Designing a minibinder for a head-tail connector protein

The target is the head-tail connector protein of Anaerotignum faecicola.

Target sequence: MQKVVILMKLREVSAENLIRFAKIDDADEEPEVIEAIIEAGRKFVLSQTGLELEETDDKPDLAVAMLMVCADMYDNRSYETATGKAPSVNLAAQAIINQYCRNIL

Starting binder: NFFISRLSKMSRKEQEKVAIAMLILANWLSRQYKKNGGEISEETMEKFYSGFDEIEEKAENGELDGNFSFLKDL

Folding the sequences together gives this model.
Amino acid sequence: MQKVVILMKLREVSAENLIRFAKIDDADEEPEVIEAIIEAGRKFVLSQTGLELEETDDKPDLAVAMLMVCADMYDNRSYETATGKAPSVNLAAQAIINQYCRNIL
Amino acid sequence: NFFISRLSKMSRKEQEKVAIAMLILANWLSRQYKKNGGEISEETMEKFYSGFDEIEEKAENGELDGNFSFLKDL
């Protein structure tokens, strides 16, 4: 049985989803970097929204925001640098995150 | 090369148009999720990726001109 339905939950965003979304050609060269970016992107969205992971299960637009953040990190390919200074967050990802942000700035 | 990651190289005006387009697409996906009882079908995901590809193509070609009807009729 082929599982072709992708549930866009933040907790379920995978390296395969990012590779498809960002059209990554060289993912096999450093698979550990892709997995690290996925973990960092998920944590970033949770940190920015202030939501618990379970609260994000019904918000697939946050999964889209995570993918956009992860794609930005991949283009820079330095998530370690991102922990030392904030990664560039595109306007679309920030707009989606702000819809759920509990801290309005 | 991932187009969204290169947004910082575009003018502010172009960045804003891309952001609006992506927000419309993400909100559309959330509406499909709710309409389908908490599921996103393969057909819905293909429409999502098609919409995303069209946003990229229009932005690269200078055709993202503030008319987002191609996203509202998915």

All structures and binding outcomes here are computed predictions, with no affinity measurements behind them.

1. The first mutant of the binder combines Q15F, A26Y, N27T and F48Y. Ala26, in helix 2, sits against target Val64 and Ile96, and Phe48, in helix 3, against target Phe21 and Val64; the other two contribute little contact. It is predicted to bind far more weakly than the start. No reliable pose emerges, perhaps because tyrosine overfills the alanine's space.

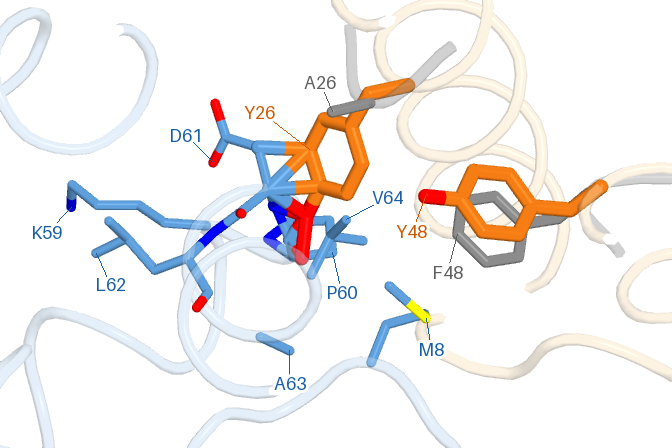
A26Y and F48Y near target Asp61 and Val64, with old side chains gray, new ones orange and target residues blue. Throughout, dashed lines are the polar contacts of just the one model drawn; the description keeps to bonds found in a majority of the models.

2. Next come F2S, S5R, Y33W and F52K. Phe2 and Ser5 hardly engage the target, while Tyr33 rests on its Asp58 and Pro60, and Phe52 on its Phe21. Predicted binding is about unchanged, so the start stays. Trp33 keeps the same partners, and Ser2 and Lys52 add hydrogen bonds, but Ile40 leaves target Pro60, so gains and losses may cancel.

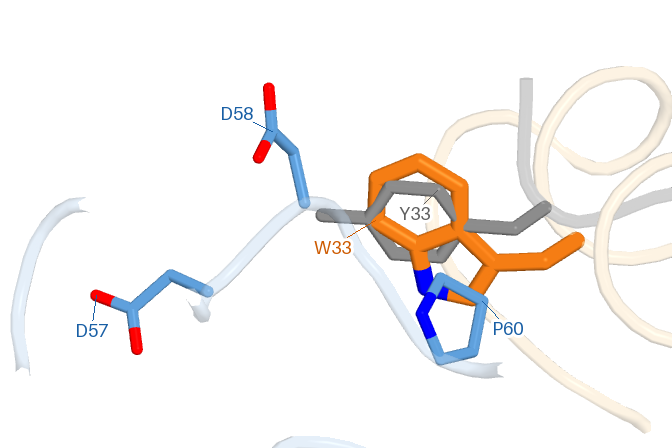
Y33W beside target Asp57, Asp58 and Pro60.

3. F52K returns, again replacing the ring against target Phe21, now with S8R at an unengaged position in helix 1. This mutant is predicted to bind more tightly and becomes the best design so far. Arg8 forms salt bridges with target Asp72 and Asp75 and a hydrogen bond to Asn76; Lys52 bonds to the backbone of target Phe21. A long, positive side chain reaching an acidic patch plausibly helps.

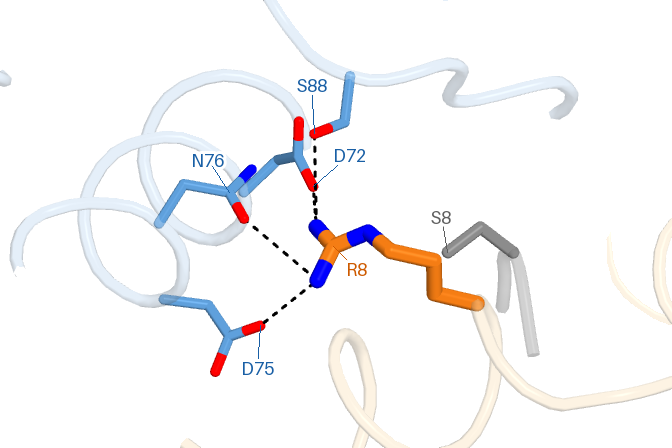
S8R with target Asp72, Asp75, Asn76 and Ser88.

4. Y33K replaces the ring lying on target Asp58 and Pro60, and D53A removes the salt-bridge partner of target Lys23. The pair is predicted to bind much more weakly than the best design so far and is dropped. Without a dependable pose, either loss could be responsible.

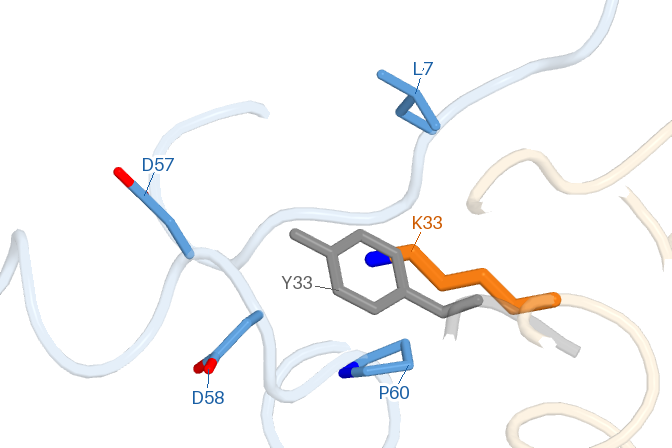
Y33K near target Asp57, Asp58 and Pro60.

5. I40V shortens a loop residue touching target Val5, Met8 and Pro60, while Y49K replaces a helix 3 ring against target Arg20 and Phe21. The mutant is predicted to bind far more weakly. Its placement is uncertain, though lysine beside the target's arginine could be unfavorable.

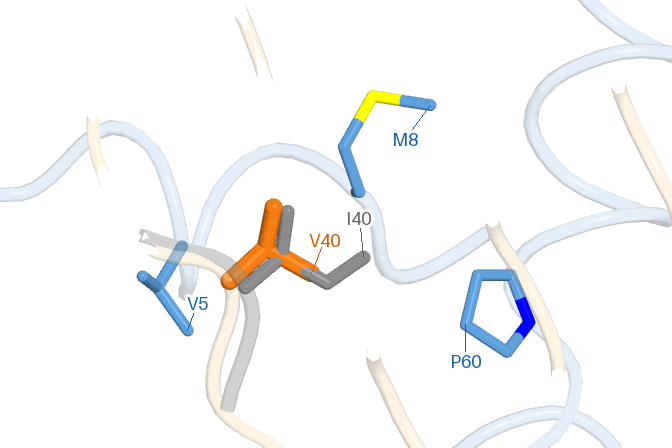
I40V, laid onto the earlier design's pose, with target Val5, Met8 and Pro60.

6. Y49L changes that same ring, and A19I enlarges a helix 2 residue facing target Leu91 and Ala92. Again the mutant is predicted to bind much more weakly. Both positions keep their partners, but the binder shifts and Arg8 loses target Asp75 and Asn76. The new shapes may disturb how the helices settle.

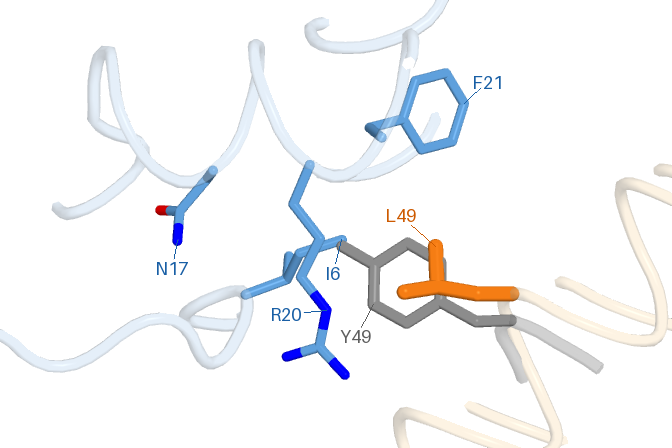
Y49L beside target Asn17, Arg20 and Phe21.

7. E42Q alters a helix 3 residue hydrogen-bonded to target Gln2, and Y49Q replaces the ring on target Arg20 and Phe21. The result is predicted to bind far more weakly, with no trustworthy pose. Three replacements now suggest that Tyr49 matters, although each comes with another mutation.

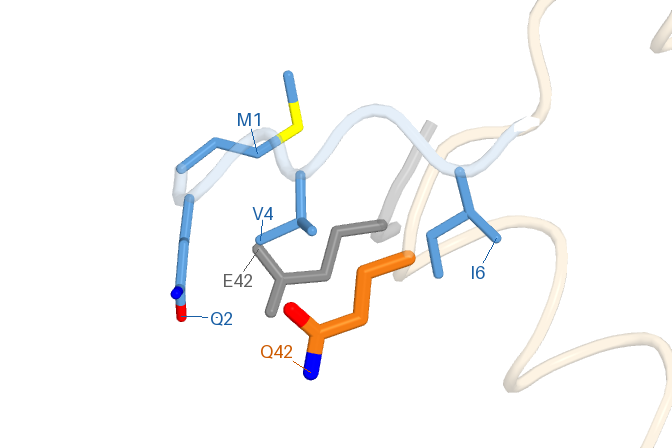
E42Q near target Gln2, Val4 and Ile6.

8. Now consider I4Y, S30N and E39W. Ile4, in helix 1, touches target Ala71, Asp72 and Asp75; Ser30, in helix 2, bonds to target Asp61; the loop's Glu39 is free. Predicted to bind more tightly, this mutant is carried forward. Tyr4 adds a backbone hydrogen bond to target Asp75, Asn30 adds a bond to target Tyr100, and Trp39 only grazes the surface. The extra polar contacts may explain the gain.

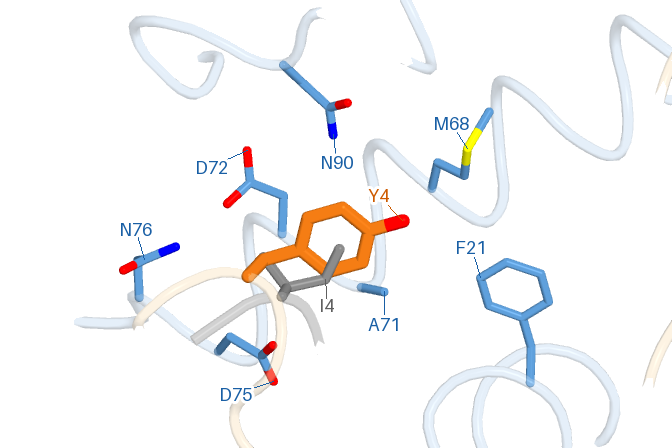
I4Y with target Ala71, Asp72 and Asp75.

9. R8S removes the arginine engaging target Asp72 and Asn76, and I40V trims the residue on target Pro60. Together they give a design predicted to bind much more weakly. Ser8 makes no lasting contact, and Val40 moves to target Ile6 and Met8. The lost salt bridge is a likely contributor.

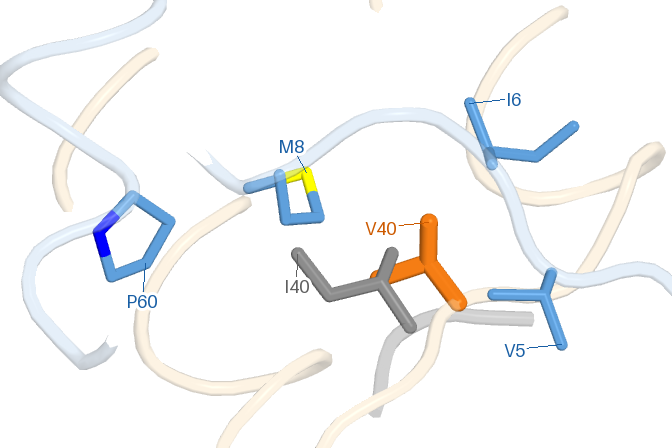
I40V among target Val5, Ile6, Met8 and Pro60.

10. N1D changes the binder's first residue, which brushes target Ala22 and Lys23, and F48M replaces the ring spanning target Phe21 and Val64. This one is predicted to bind more weakly. Asp1 is unengaged and Met48 retains only target Phe21, suggesting that phenylalanine fills this hydrophobic space better.

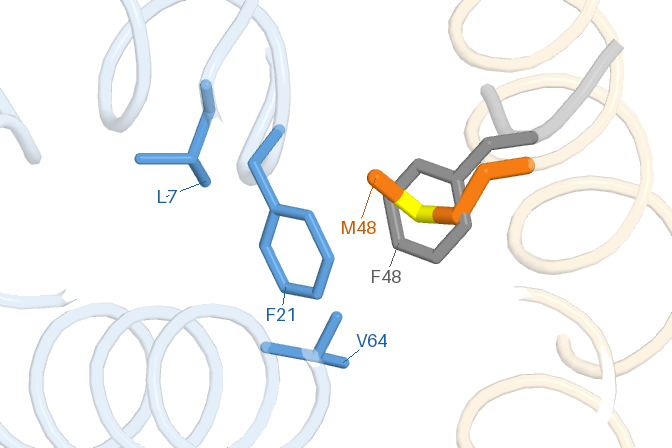
F48M with target Leu7, Phe21 and Val64.

11. F2N, E42Y and E56P arrive together. Phe2 lies against target Asp75, Glu42 now has no steady partner, and Glu56 skims target Lys23. The combination is predicted to bind far more weakly. There is no reliable pose to interpret, but proline may disrupt helix 3.

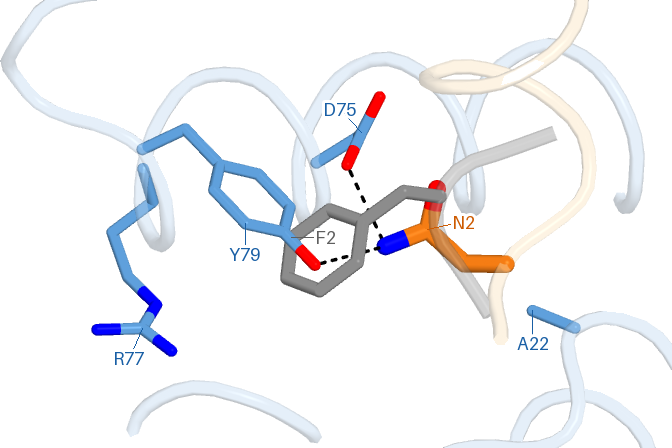
F2N near target Asp75, Arg77 and Tyr79.

12. In the loop, W39V replaces a residue grazing the target's N-terminus, and I40M one resting on its Pro60. Predicted binding stays about level, and neither is kept. Val39 is free, while Met40 touches target Met8 and Pro60, so a longer hydrophobic side chain seems tolerated.

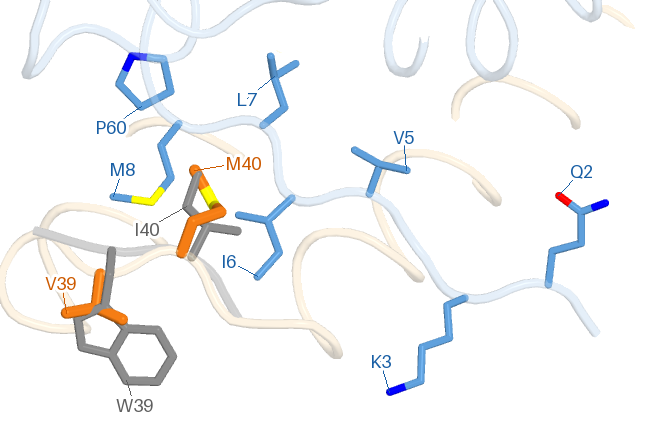
I40M and W39V near target Val5, Met8 and Pro60.

13. This mutant carries F2G, S5R, A26S and W39E. Phe2 and Ser5 both bond to target Asp75, Ala26 meets target Asp61 and Ile96, and Trp39 is peripheral. It is predicted to bind more tightly, and all four mutations stay. Ser26 fits against target Asp61 and Val64, Arg5 keeps the bond to the target backbone, and Ile40 regains target Met8. Added positive charge near the acidic patch may help, but no mutation is isolated.

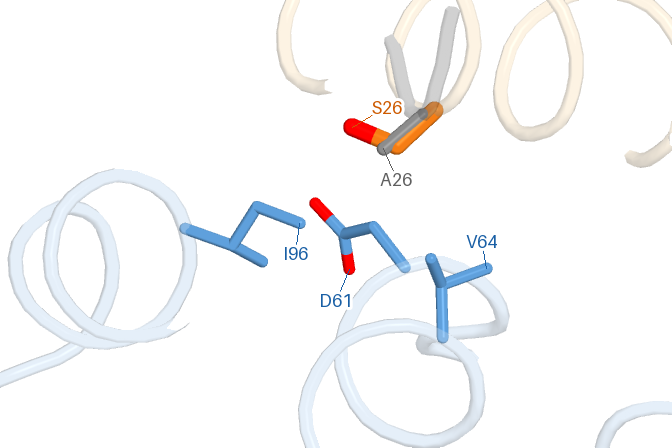
A26S with target Asp61, Val64 and Ile96.

14. M22I changes a helix 2 residue lying on target Met68 and Ala92, and E39Q one that brushes target Val4. The pair is predicted to bind much more weakly. Both keep their partners, but Ser26 loses target Asp61 and Leu29 loses target Pro60. Branched isoleucine may unseat the helix, though these small changes hardly explain so large a drop.

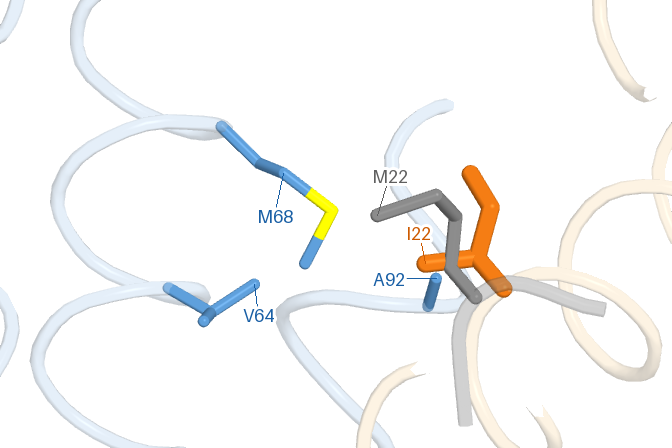
M22I with target Val64, Met68 and Ala92.

15. R8S and K52F restore two starting residues. Arg8 currently holds target Asp72 and Ser88, and Lys52 bonds to the backbone of target Phe21. The reverted design is predicted to bind far more weakly. Ser8 is unengaged, and Phe52 lies against target Phe21 and Met68, apparently a poor exchange for the polar contacts.

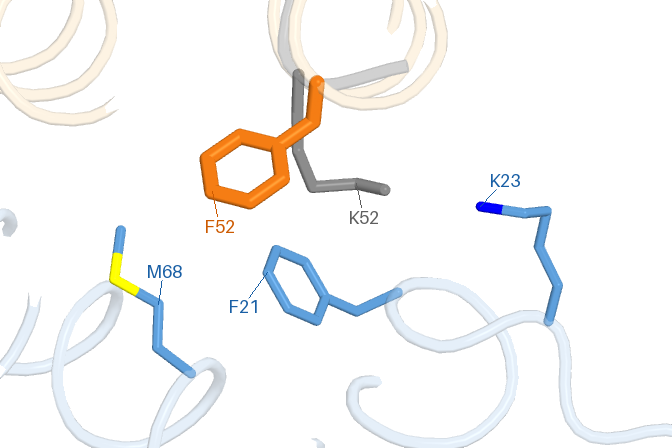
K52F beside target Phe21, Lys23 and Met68.

16. Next are S26D, E42D and E43Q. Ser26 sits against target Asp61 and Val64, while the two glutamates make little contact. The mutant is predicted to bind more weakly. Asp42 reaches target Lys3 and Ile6, but Asp26 puts a negative charge beside target Asp61, and repulsion is a likely cost.

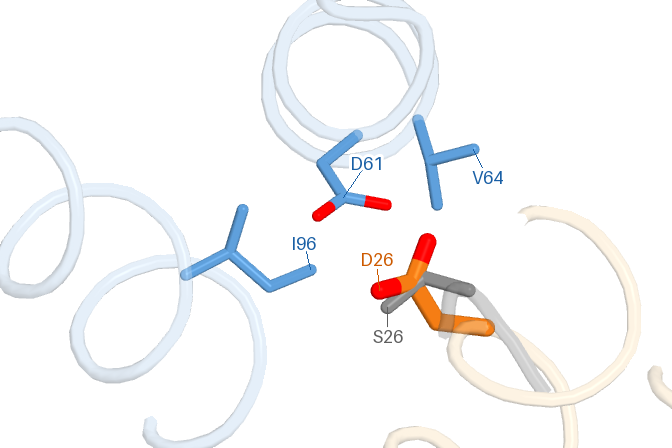
S26D with target Asp61, Val64 and Ile96.

17. N1S changes the unengaged first residue, and Y33H the ring on target Asp58 and Pro60. This mutant, predicted to bind more tightly, becomes the best design so far. His33 keeps the same partners and Ser1 only skims the target, so the contacts leave the gain unexplained.

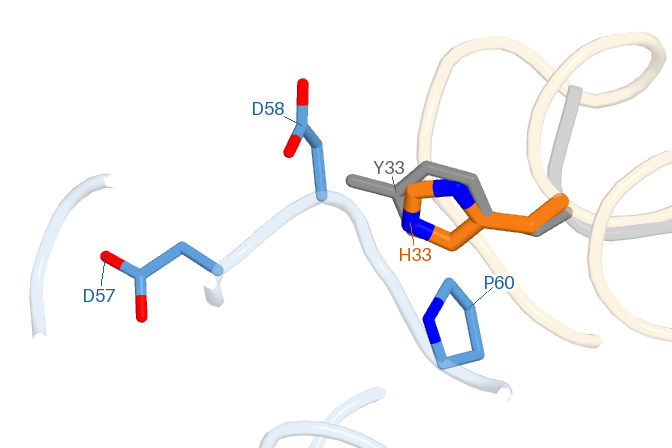
Y33H beside target Asp57, Asp58 and Pro60.

18. E16V alters a helix 2 residue grazing target Leu91, and M45F a helix 3 residue on target Met8. With both, the design is predicted to bind more weakly. Their partners persist, but Arg8 loses its hydrogen bonds to target Ser88, which may outweigh new backbone bonds at the binder's N-terminus.

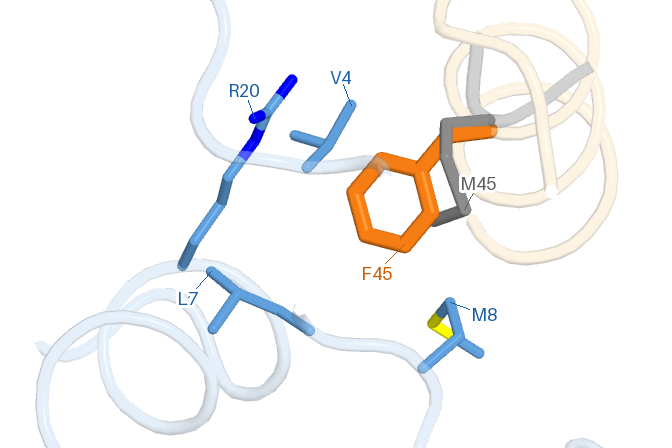
M45F near target Leu7, Met8 and Arg20.

The best design overall is mutant 17, which carries N1S, F2G, I4Y, S5R, S8R, A26S, S30N, Y33H and F52K and is predicted to bind far more tightly than the start.

Final binder: SGFYRRLRKMSRKEQEKVAIAMLILSNWLNRQHKKNGGEISEETMEKFYSGKDEIEEKAENGELDGNFSFLKDL

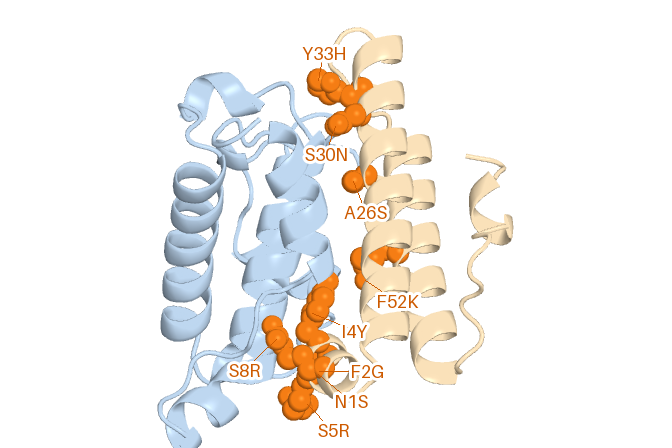
The final complex, with the target pale blue, the binder pale orange and side chains that differ from the start as orange spheres.

In helix 1, the predictions favor Tyr4 and a positive Arg8 against the target's acidic Asp72 and Asp75 region. Along helix 2, they favor hydrophobic Ala19, Met22 and Leu23 over target Met68, Leu91, Ala92 and Ile96, a small neutral residue at position 26, hydrogen-bonding Asn30 at target Asp61, and a ring at position 33 over target Pro60. Further on, they favor Ile40 and Met45 on target Met8, aromatic Phe48 and Tyr49 with Lys52 around target Phe21, and Asp53 opposite target Lys23.

Because mutations always come in groups, each preference is an inference. With that caution, the predictions argue against losing Arg8 or the rings at binder positions 48 and 49, putting bulk or negative charge at 26, introducing isoleucine at 19 or 22, shortening Ile40, or placing proline in helix 3.